# Side-chain replacements in a nanobody against a YgiT-type zinc finger protein

The target is a YgiT-type zinc finger protein from Chloroflexota.

Target sequence: MICIVCREAYTTQSLTSIQFERDEFRAMVKKIPAQVCPACGESYLEEGIAEELLKRVQDIMAEGEMDVVLEYR

Starting nanobody, numbered sequentially along the chain: QVQLVESGGGLVQAGGSLRLSCAASESIFSFLAMGWFRQAPGPEREFVATIRTYNGKTYYRNSVKGRFTISRDNAKNTVYLQMNNMKPEDTAVYYCAAGLSLNLLEEDKAKYWGQGTQVTVSS

A model of the two together, with the target as the first chain:
Amino acid sequence: MICIVCREAYTTQSLTSIQFERDEFRAMVKKIPAQVCPACGESYLEEGIAEELLKRVQDIMAEGEMDVVLEYR
Amino acid sequence: QVQLVESGGGLVQAGGSLRLSCAASESIFSFLAMGWFRQAPGPEREFVATIRTYNGKTYYRNSVKGRFTISRDNAKNTVYLQMNNMKPEDTAVYYCAAGLSLNLLEEDKAKYWGQGTQVTVSS
Repeated sequence: MICIVCREAYTTQSLTSIQFERDEFRAMVKKIPAQVCPACGESYLEEGIAEELLKRVQDIMAEGEMDVVLEYR
Repeated sequence: QVQLVESGGGLVQAGGSLRLSCAASESIFSFLAMGWFRQAPGPEREFVATIRTYNGKTYYRNSVKGRFTISRDNAKNTVYLQMNNMKPEDTAVYYCAAGLSLNLLEEDKAKYWGQGTQVTVSS
């Protein structure tokens, strides 16, 4: 797709990492499938991936884990 | 059901300031981004400012850069829009929005909407 932030390039399929932080809770989720703009670095997640990601992070918080590094898959 | 509740709208003189608030009924980790759109008399809601819930990265419409500041309070699940040096063209209904996009820049990417709050800038 054309990058909607910079409009200079088409995005490419890649992997990204997202760190979630709230108070003492930290979760780093690696290797998340994303479209990434090679010109400006903007990332785009499909809605299904975003939904699964957020559910997993909320589950980790509910289990009481405070500092986690995991891969998306 | 996620609810977004806006407050802080009203009447302000040109050059003045207002601060909008939007409280979410759920944790900010229920969304990847929150922010503000506005609708003047006319066709569409336009992007104003958004913030990523997990790292605080912000995006601004060019016409508001340097005048408006979006911020978040994670503990209160609340997003704020500080609007300074306001101009008559800022007059609109301002809507809080939240979604599952890392860059909530388009109306169709918003999953949840507030009721809207009127902001009027008089000359």

All structures and binding effects described here are computed predictions, and none has been measured in a laboratory.

## Mutant 1: Glu106Arg

Carrying Glu106Arg, the binder is predicted to bind like the reference, which is the best design so far and at this point the starting sequence. Glu106 in CDR3 rests against Ile4 in a target loop, and arginine does the same. A nonpolar contact can use the carbon stem of either side chain, which may explain why reversing the charge matters so little. Glu106 stays.

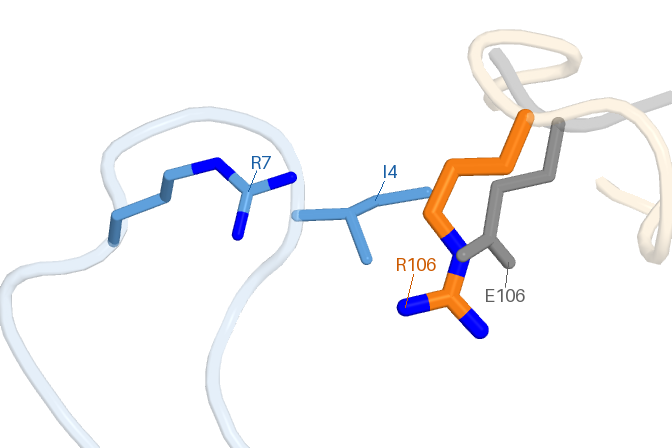
Glu106Arg near target Ile4 and Arg7, with the old side chain in gray, the new one in orange and target residues in blue. Here and below, any dashes link polar atoms that lie close in one sampled model; the discussion ignores those that don't recur across predictions.

## Mutant 2: Phe29Thr

The Phe29Thr variant is expected to show weaker binding than the reference. Phe29 in CDR1 lies against target Arg22 and Met61, and its backbone forms a hydrogen bond with target Gln58. Threonine keeps only the Arg22 contact. The short side chain probably cannot span the space between the target's strand and helix as the ring does, and Phe29 is retained.

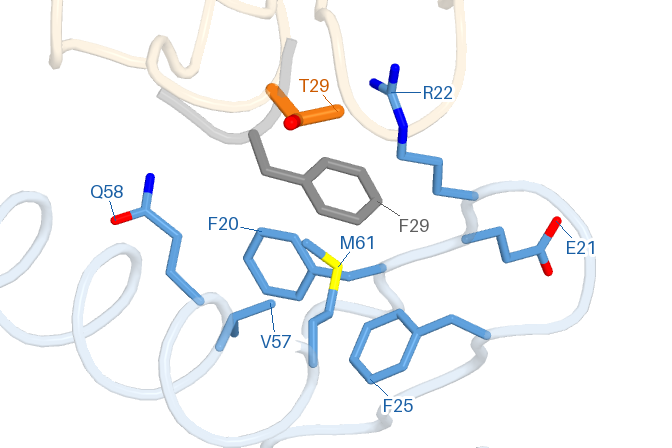
Phe29Thr with target residues including Arg22, Gln58 and Met61.

## Mutant 3: Phe29Arg

Set against the reference, the Phe29Arg variant is a weaker binder in the prediction. No reliable bound arrangement emerges, so its contacts cannot be compared with those of phenylalanine. A positive charge next to target Arg22 is a plausible liability, though that is only an inference from the chemistry. The reference is unchanged.

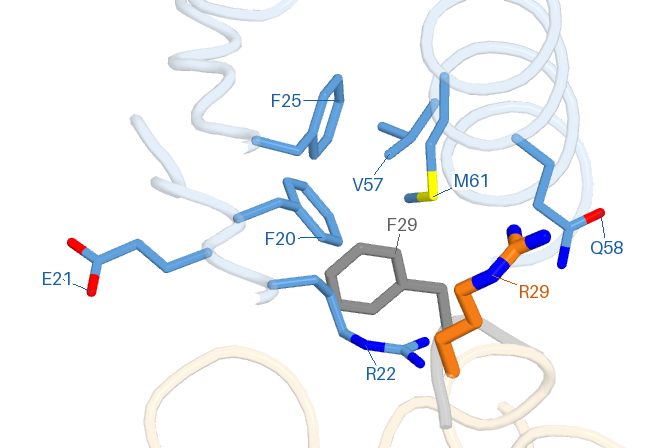
Phe29Arg with target residues including Phe20, Arg22 and Met61.

## Mutant 4: Lys57Arg

The Lys57Arg variant is expected to engage the target about as strongly as the reference does. Lys57 in CDR2 forms a salt bridge with target Glu42, and arginine preserves it. Either long, positive side chain seems able to serve this acidic partner, so the replacement offers no clear advantage and Lys57 remains.

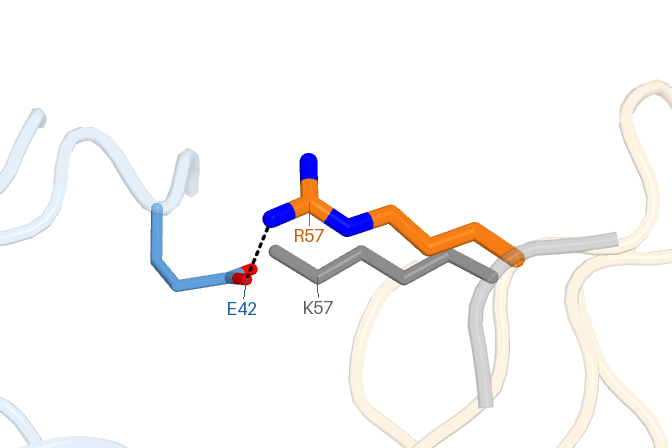
Lys57Arg beside target Glu42.

## Mutant 5: Tyr54Lys

With Tyr54Lys, the binder is predicted to bind worse than the reference. Tyr54 in CDR2 covers Ile18 and Phe20, nonpolar residues on a target strand. The lysine variant cannot be placed on the target with confidence. A flexible, charged chain is probably a poor substitute for a flat ring on this surface, and the tyrosine is kept.

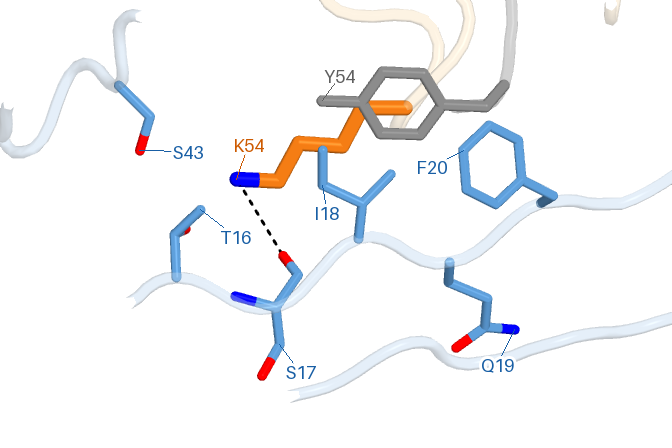
Tyr54Lys with target residues including Ile18, Gln19 and Phe20.

## Mutant 6: Leu102Tyr

The Leu102Tyr variant is computed to show much stronger binding than the reference. Leu102 in CDR3 touches target Ile18, Ser43 and Leu45. Tyrosine keeps Ile18 and Leu45, and its broad ring may cover this nonpolar pair more effectively.

The effects reach beyond the replaced residue. Binder Tyr54 gains contact with target Met61, while binder Leu100 leaves target Glu47 and binder Lys111 loses its salt bridges to target Glu47 and Glu51. Those ion pairs appear dispensable, perhaps because exposed charges are already well satisfied by water. Leu102Tyr becomes the reference.

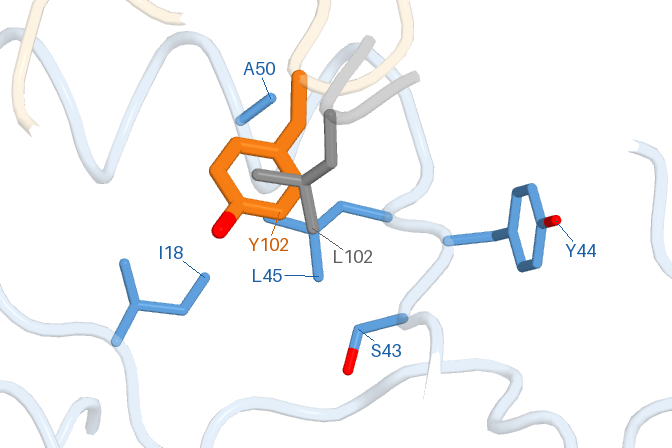
Leu102Tyr with target residues including Ile18, Ser43 and Leu45.

## Mutant 7: Leu100Glu

Compared with the reference, the Leu100Glu variant is a stronger predicted binder. Leu100 in CDR3 leans on Glu51 in the target helix. Glutamate keeps that contact and also reaches target Leu54, but it brings its negative charge close to that of Glu51. The added contact may help, yet like charges ordinarily repel, so the contacts do not fully explain the gain. The new reference is Leu100Glu/Leu102Tyr.

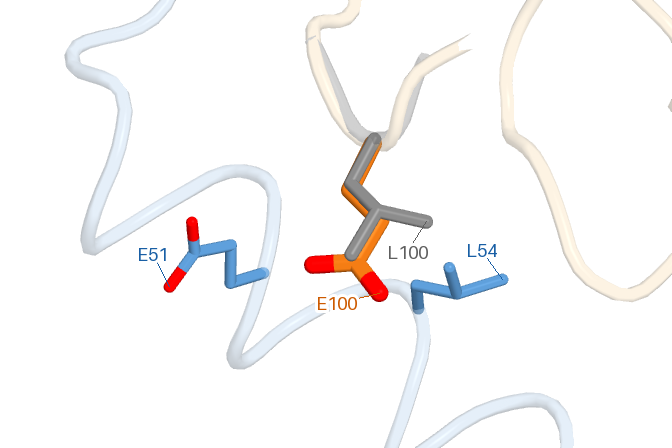
Leu100Glu beside target Glu51 and Leu54.

## Mutant 8: Leu32Phe

In the model, the Leu32Phe variant engages the target less strongly than the reference does. Leu32 in CDR1 sits against Ala50 and Leu54 of the target helix, and phenylalanine adds target Phe20 and Leu53. Meanwhile, binder Tyr102 picks up target Ser43, and binder Asn103 loses a hydrogen bond to the backbone of target Leu45. The larger ring may disturb the seating of CDR3, so that touching more residues gives a poorer overall fit. Leu32 stays.

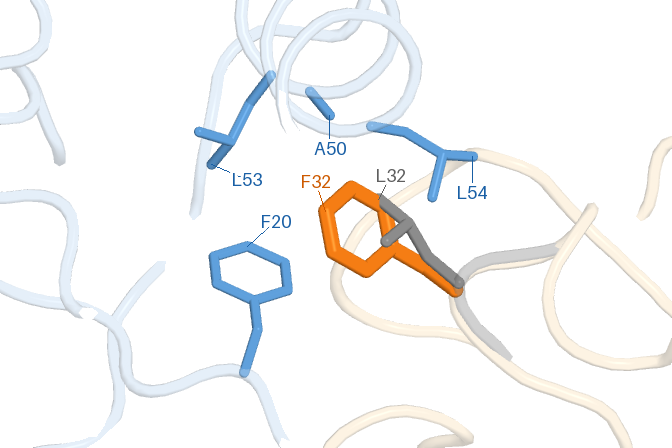
Leu32Phe with target Phe20, Ala50, Leu53 and Leu54.

## Mutant 9: Ser27Arg

Carrying Ser27Arg, the binder is predicted to bind far worse than the reference. Ser27 in CDR1 only grazes target Arg22, and arginine finds no lasting partner on the target. Binder Phe29 gains contacts with target Phe20, Glu21 and Phe25, while binder Tyr54 loses target Leu54 and Met61 along with its backbone hydrogen bond to target Glu21.

A long, positive side chain near Arg22 may rearrange CDR1 at the expense of Tyr54. Even a residue with little direct contact can thus be costly to change, and Ser27 is retained.

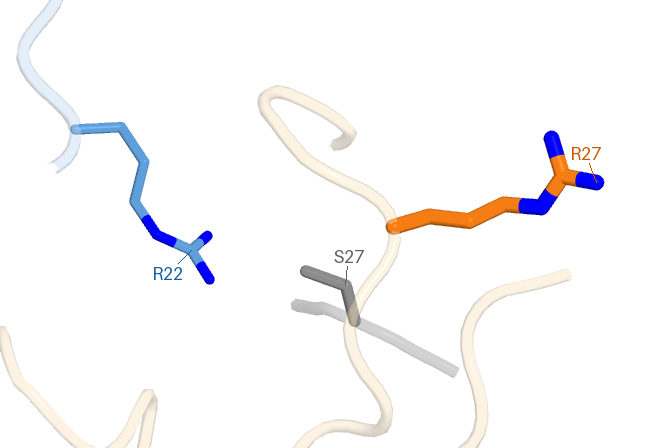
Ser27Arg near target Arg22.

## Mutant 10: Tyr54Phe

The Tyr54Phe variant is expected to show binding on par with the reference. In the current reference, Tyr54 lies against target Phe20, Leu54, Val57 and Met61, and its backbone is hydrogen-bonded to the backbone of target Glu21. Phenylalanine reproduces all of this. Because the two residues differ only by a hydroxyl, the ring appears to be the useful part. With no clear gain, Tyr54 remains.

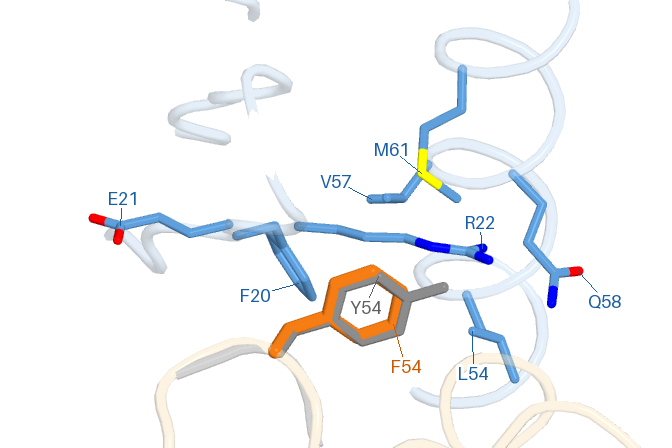
Tyr54Phe with target residues including Phe20, Glu21, Leu54, Val57 and Met61.

## Mutant 11: Asn103Ala

Set against the reference, the Asn103Ala variant is predicted to be a much weaker binder. Asn103 in CDR3 forms hydrogen bonds with the backbone of target Ser43 and Leu45 and rests on target Tyr44. Alanine touches target Ile4 and Tyr44, but its methyl group cannot make those bonds.

Binder Tyr54 also loses its hold on target Glu21 and Met61, and binder Glu100 comes near the like charge of target Glu47. New polar links, from binder Ser27 to target Arg22 and from binder Lys57 to target Glu42, do not compensate. The asparagine amide probably anchors CDR3, and it is kept.

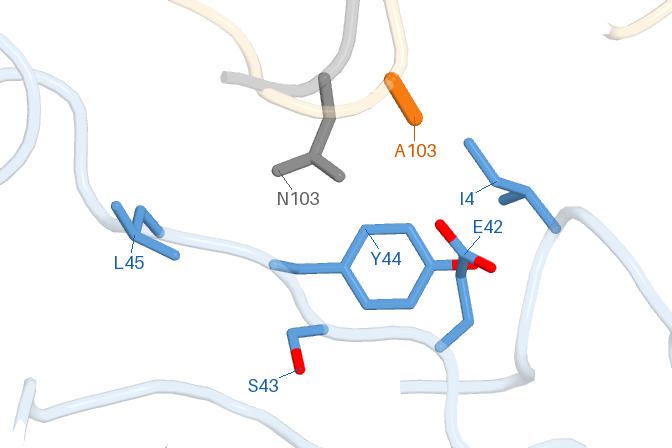
Asn103Ala with target residues including Ser43, Tyr44 and Leu45.

## Mutant 12: Asn103Pro

The Asn103Pro variant is expected to engage the target far less strongly than the reference does. Proline touches target Val5, Glu42 and Tyr44 but lacks asparagine's bonds to the target backbone, and the binder shifts position. Binder Phe29 gains target Met61 and binder Leu32 gains target Phe20, while binder Tyr54 trades target Leu54 and Met61 for Ile18.

Proline's rigidity may contribute, but alanine also fares badly here, which points to the missing amide as the shared cause. Asn103 stays.

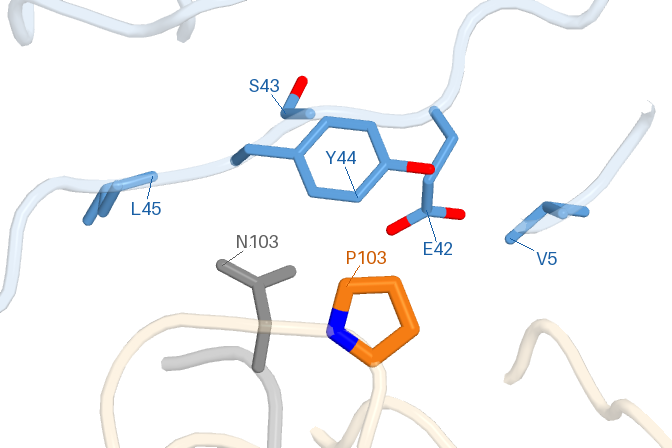
Asn103Pro with target Val5, Glu42, Ser43, Tyr44 and Leu45.

## Mutant 13: Asn55Gln

With Asn55Gln, the binder is predicted to bind better than the reference. Asn55 in CDR2 hardly reaches target Gln19, whereas glutamine forms a hydrogen bond with that residue's backbone. The extra methylene group probably carries the same amide into bonding range of the strand. Nearby, binder Tyr54 gains contact with target Arg22, and the salt bridge from binder Lys57 to target Glu42 returns. The reference becomes Asn55Gln/Leu100Glu/Leu102Tyr.

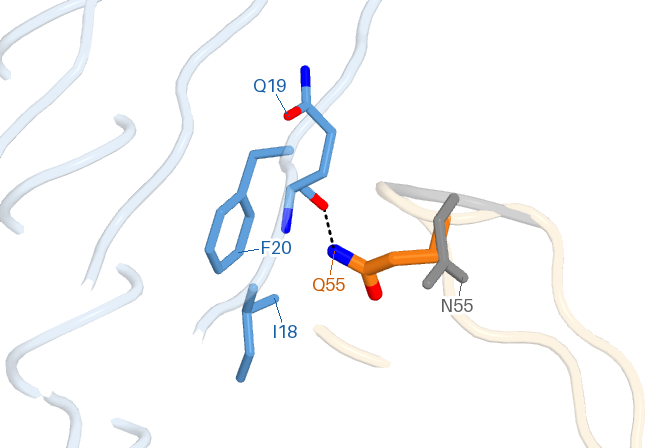
Asn55Gln with target Ile18, Gln19 and Phe20.

## Mutant 14: Tyr54Glu

The Tyr54Glu variant is computed to show much weaker binding than the reference. Glutamate keeps target Phe20 and forms a salt bridge with target Arg22, but gives up tyrosine's contacts with target Leu54, Val57 and Met61 and the backbone bond to target Glu21. Binder Gln55 also loses its bond to target Gln19.

CDR1 makes new contacts, with the backbone of binder Ile28 bonding to target Gln58 and binder Phe29 meeting target Phe20 and Phe25. Neither these nor the salt bridge seem to repay the loss of a ring from a largely nonpolar site. Tyr54 is retained.

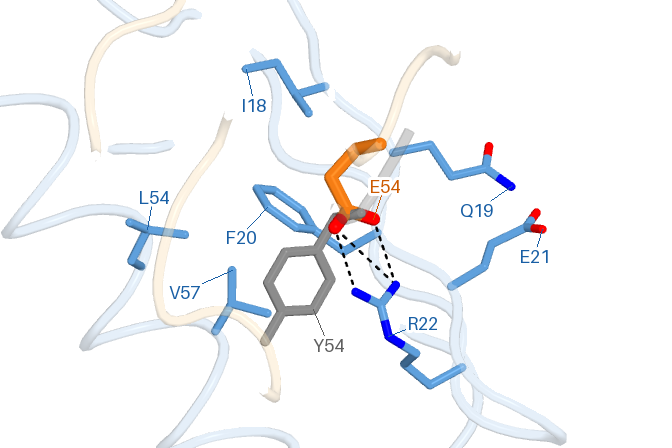
Tyr54Glu with target residues including Phe20, Glu21, Arg22, Leu54 and Val57.

## Mutant 15: Tyr54Ile

Compared with the reference, the Tyr54Ile variant is a far weaker binder in the prediction. It yields no dependable model of the complex, so its contacts are unknown. Isoleucine is nonpolar, but it is shorter than tyrosine and branches close to the backbone. Since only phenylalanine has matched tyrosine here, the site appears to need an aromatic shape as well as hydrophobicity. The reference is unchanged.

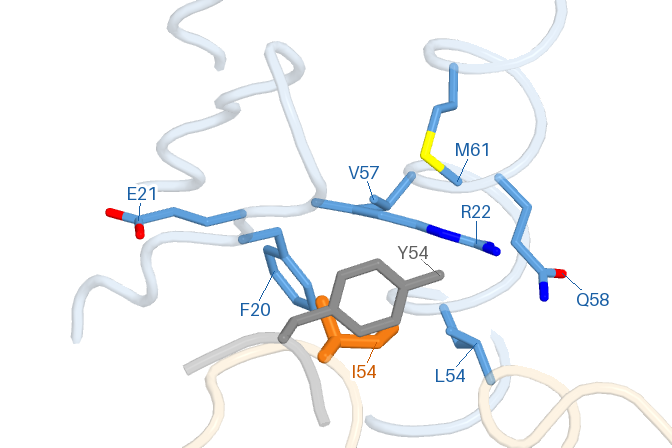
Tyr54Ile with target residues including Phe20, Leu54, Val57 and Met61.

## Mutant 16: Glu106Gln

The Glu106Gln variant is modelled as engaging the target about as strongly as the reference does. Where glutamate rests against target Ile4, glutamine only brushes it. Negative, positive and neutral side chains have now given similar results at binder position 106, suggesting that neither its charge nor this contact contributes much. Glu106 remains.

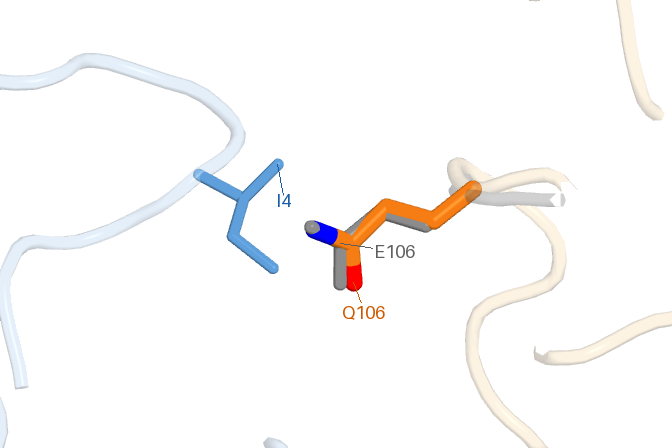
Glu106Gln beside target Ile4.

## Mutant 17: Phe29Arg

Carrying Phe29Arg, this time alongside the replacements accepted so far, the binder is predicted to bind far worse than the reference. Here Phe29 contacts target Arg22 and bonds through its backbone to target Gln58. Arginine still touches Arg22, but loses the hydrogen bond and sets one positive charge beside another. This supports the repulsion suspected in mutant 3, although the loss of the ring probably matters too. Phe29 stays.

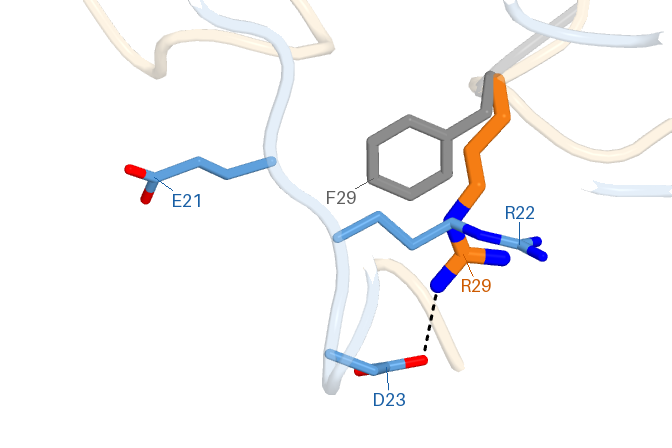
Phe29Arg with target Glu21, Arg22 and Asp23.

## Mutant 18: Phe29Leu

The Phe29Leu variant is predicted to show weaker binding than the reference. Leucine preserves both the contact with target Arg22 and the backbone bond to target Gln58, and the only loss is binder Tyr54's contact with Arg22. The contacts therefore explain little. With threonine and arginine also falling short, the flat ring may simply fit best against Arg22 and help position Tyr54. Phe29 is kept.

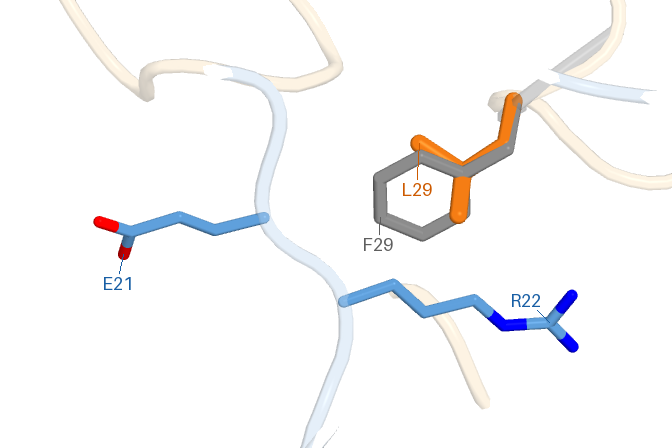
Phe29Leu beside target Glu21 and Arg22.

## The best design and what the target wants

The best design is Asn55Gln/Leu100Glu/Leu102Tyr, from mutant 13. It is predicted to bind much more strongly than the starting nanobody, and its interface is modelled with confidence.

Final sequence: QVQLVESGGGLVQAGGSLRLSCAASESIFSFLAMGWFRQAPGPEREFVATIRTYQGKTYYRNSVKGRFTISRDNAKNTVYLQMNNMKPEDTAVYYCAAGESYNLLEEDKAKYWGQGTQVTVSS

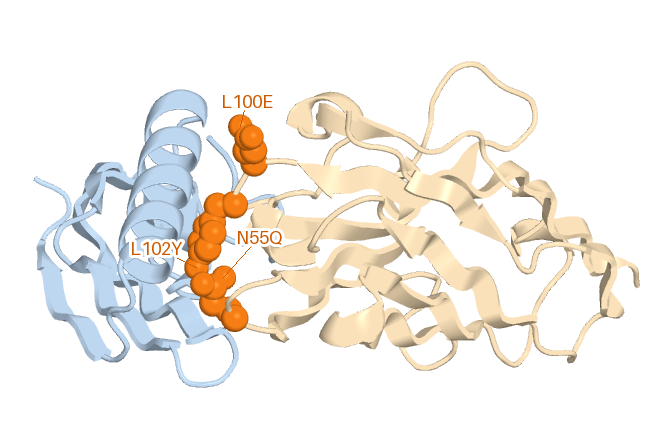
The whole final complex, with the target in pale blue, the binder in pale orange and the side chains that differ from the start as orange spheres.

The predictions favor aromatic rings at three binder positions. Position 54 takes tyrosine or phenylalanine against target Phe20, Arg22, Leu54, Val57 and Met61. Position 102 prefers tyrosine to leucine over target Ile18 and Leu45, and position 29 prefers phenylalanine beside target Arg22. Larger is not always better, since leucine outperforms phenylalanine at binder position 32, against the target helix.

They also favor amides that reach the target backbone: binder Gln55 at target Gln19, and binder Asn103 at target Ser43. Target Glu42 draws salt bridges from binder Arg52 and Lys57, where arginine serves equally well, and hydrogen bonds from binder Tyr59 and Asn103, although positions 52 and 59 are untested. Glutamate is preferred to leucine at binder position 100 for reasons that remain unclear, and position 106 tolerates either charge or none.

The predictions argue against placing arginine at binder position 27 or 29 near target Arg22, removing the ring at 29 or 54, and removing the amide at 103. New contacts elsewhere, even salt bridges, do not make up for these changes in the models.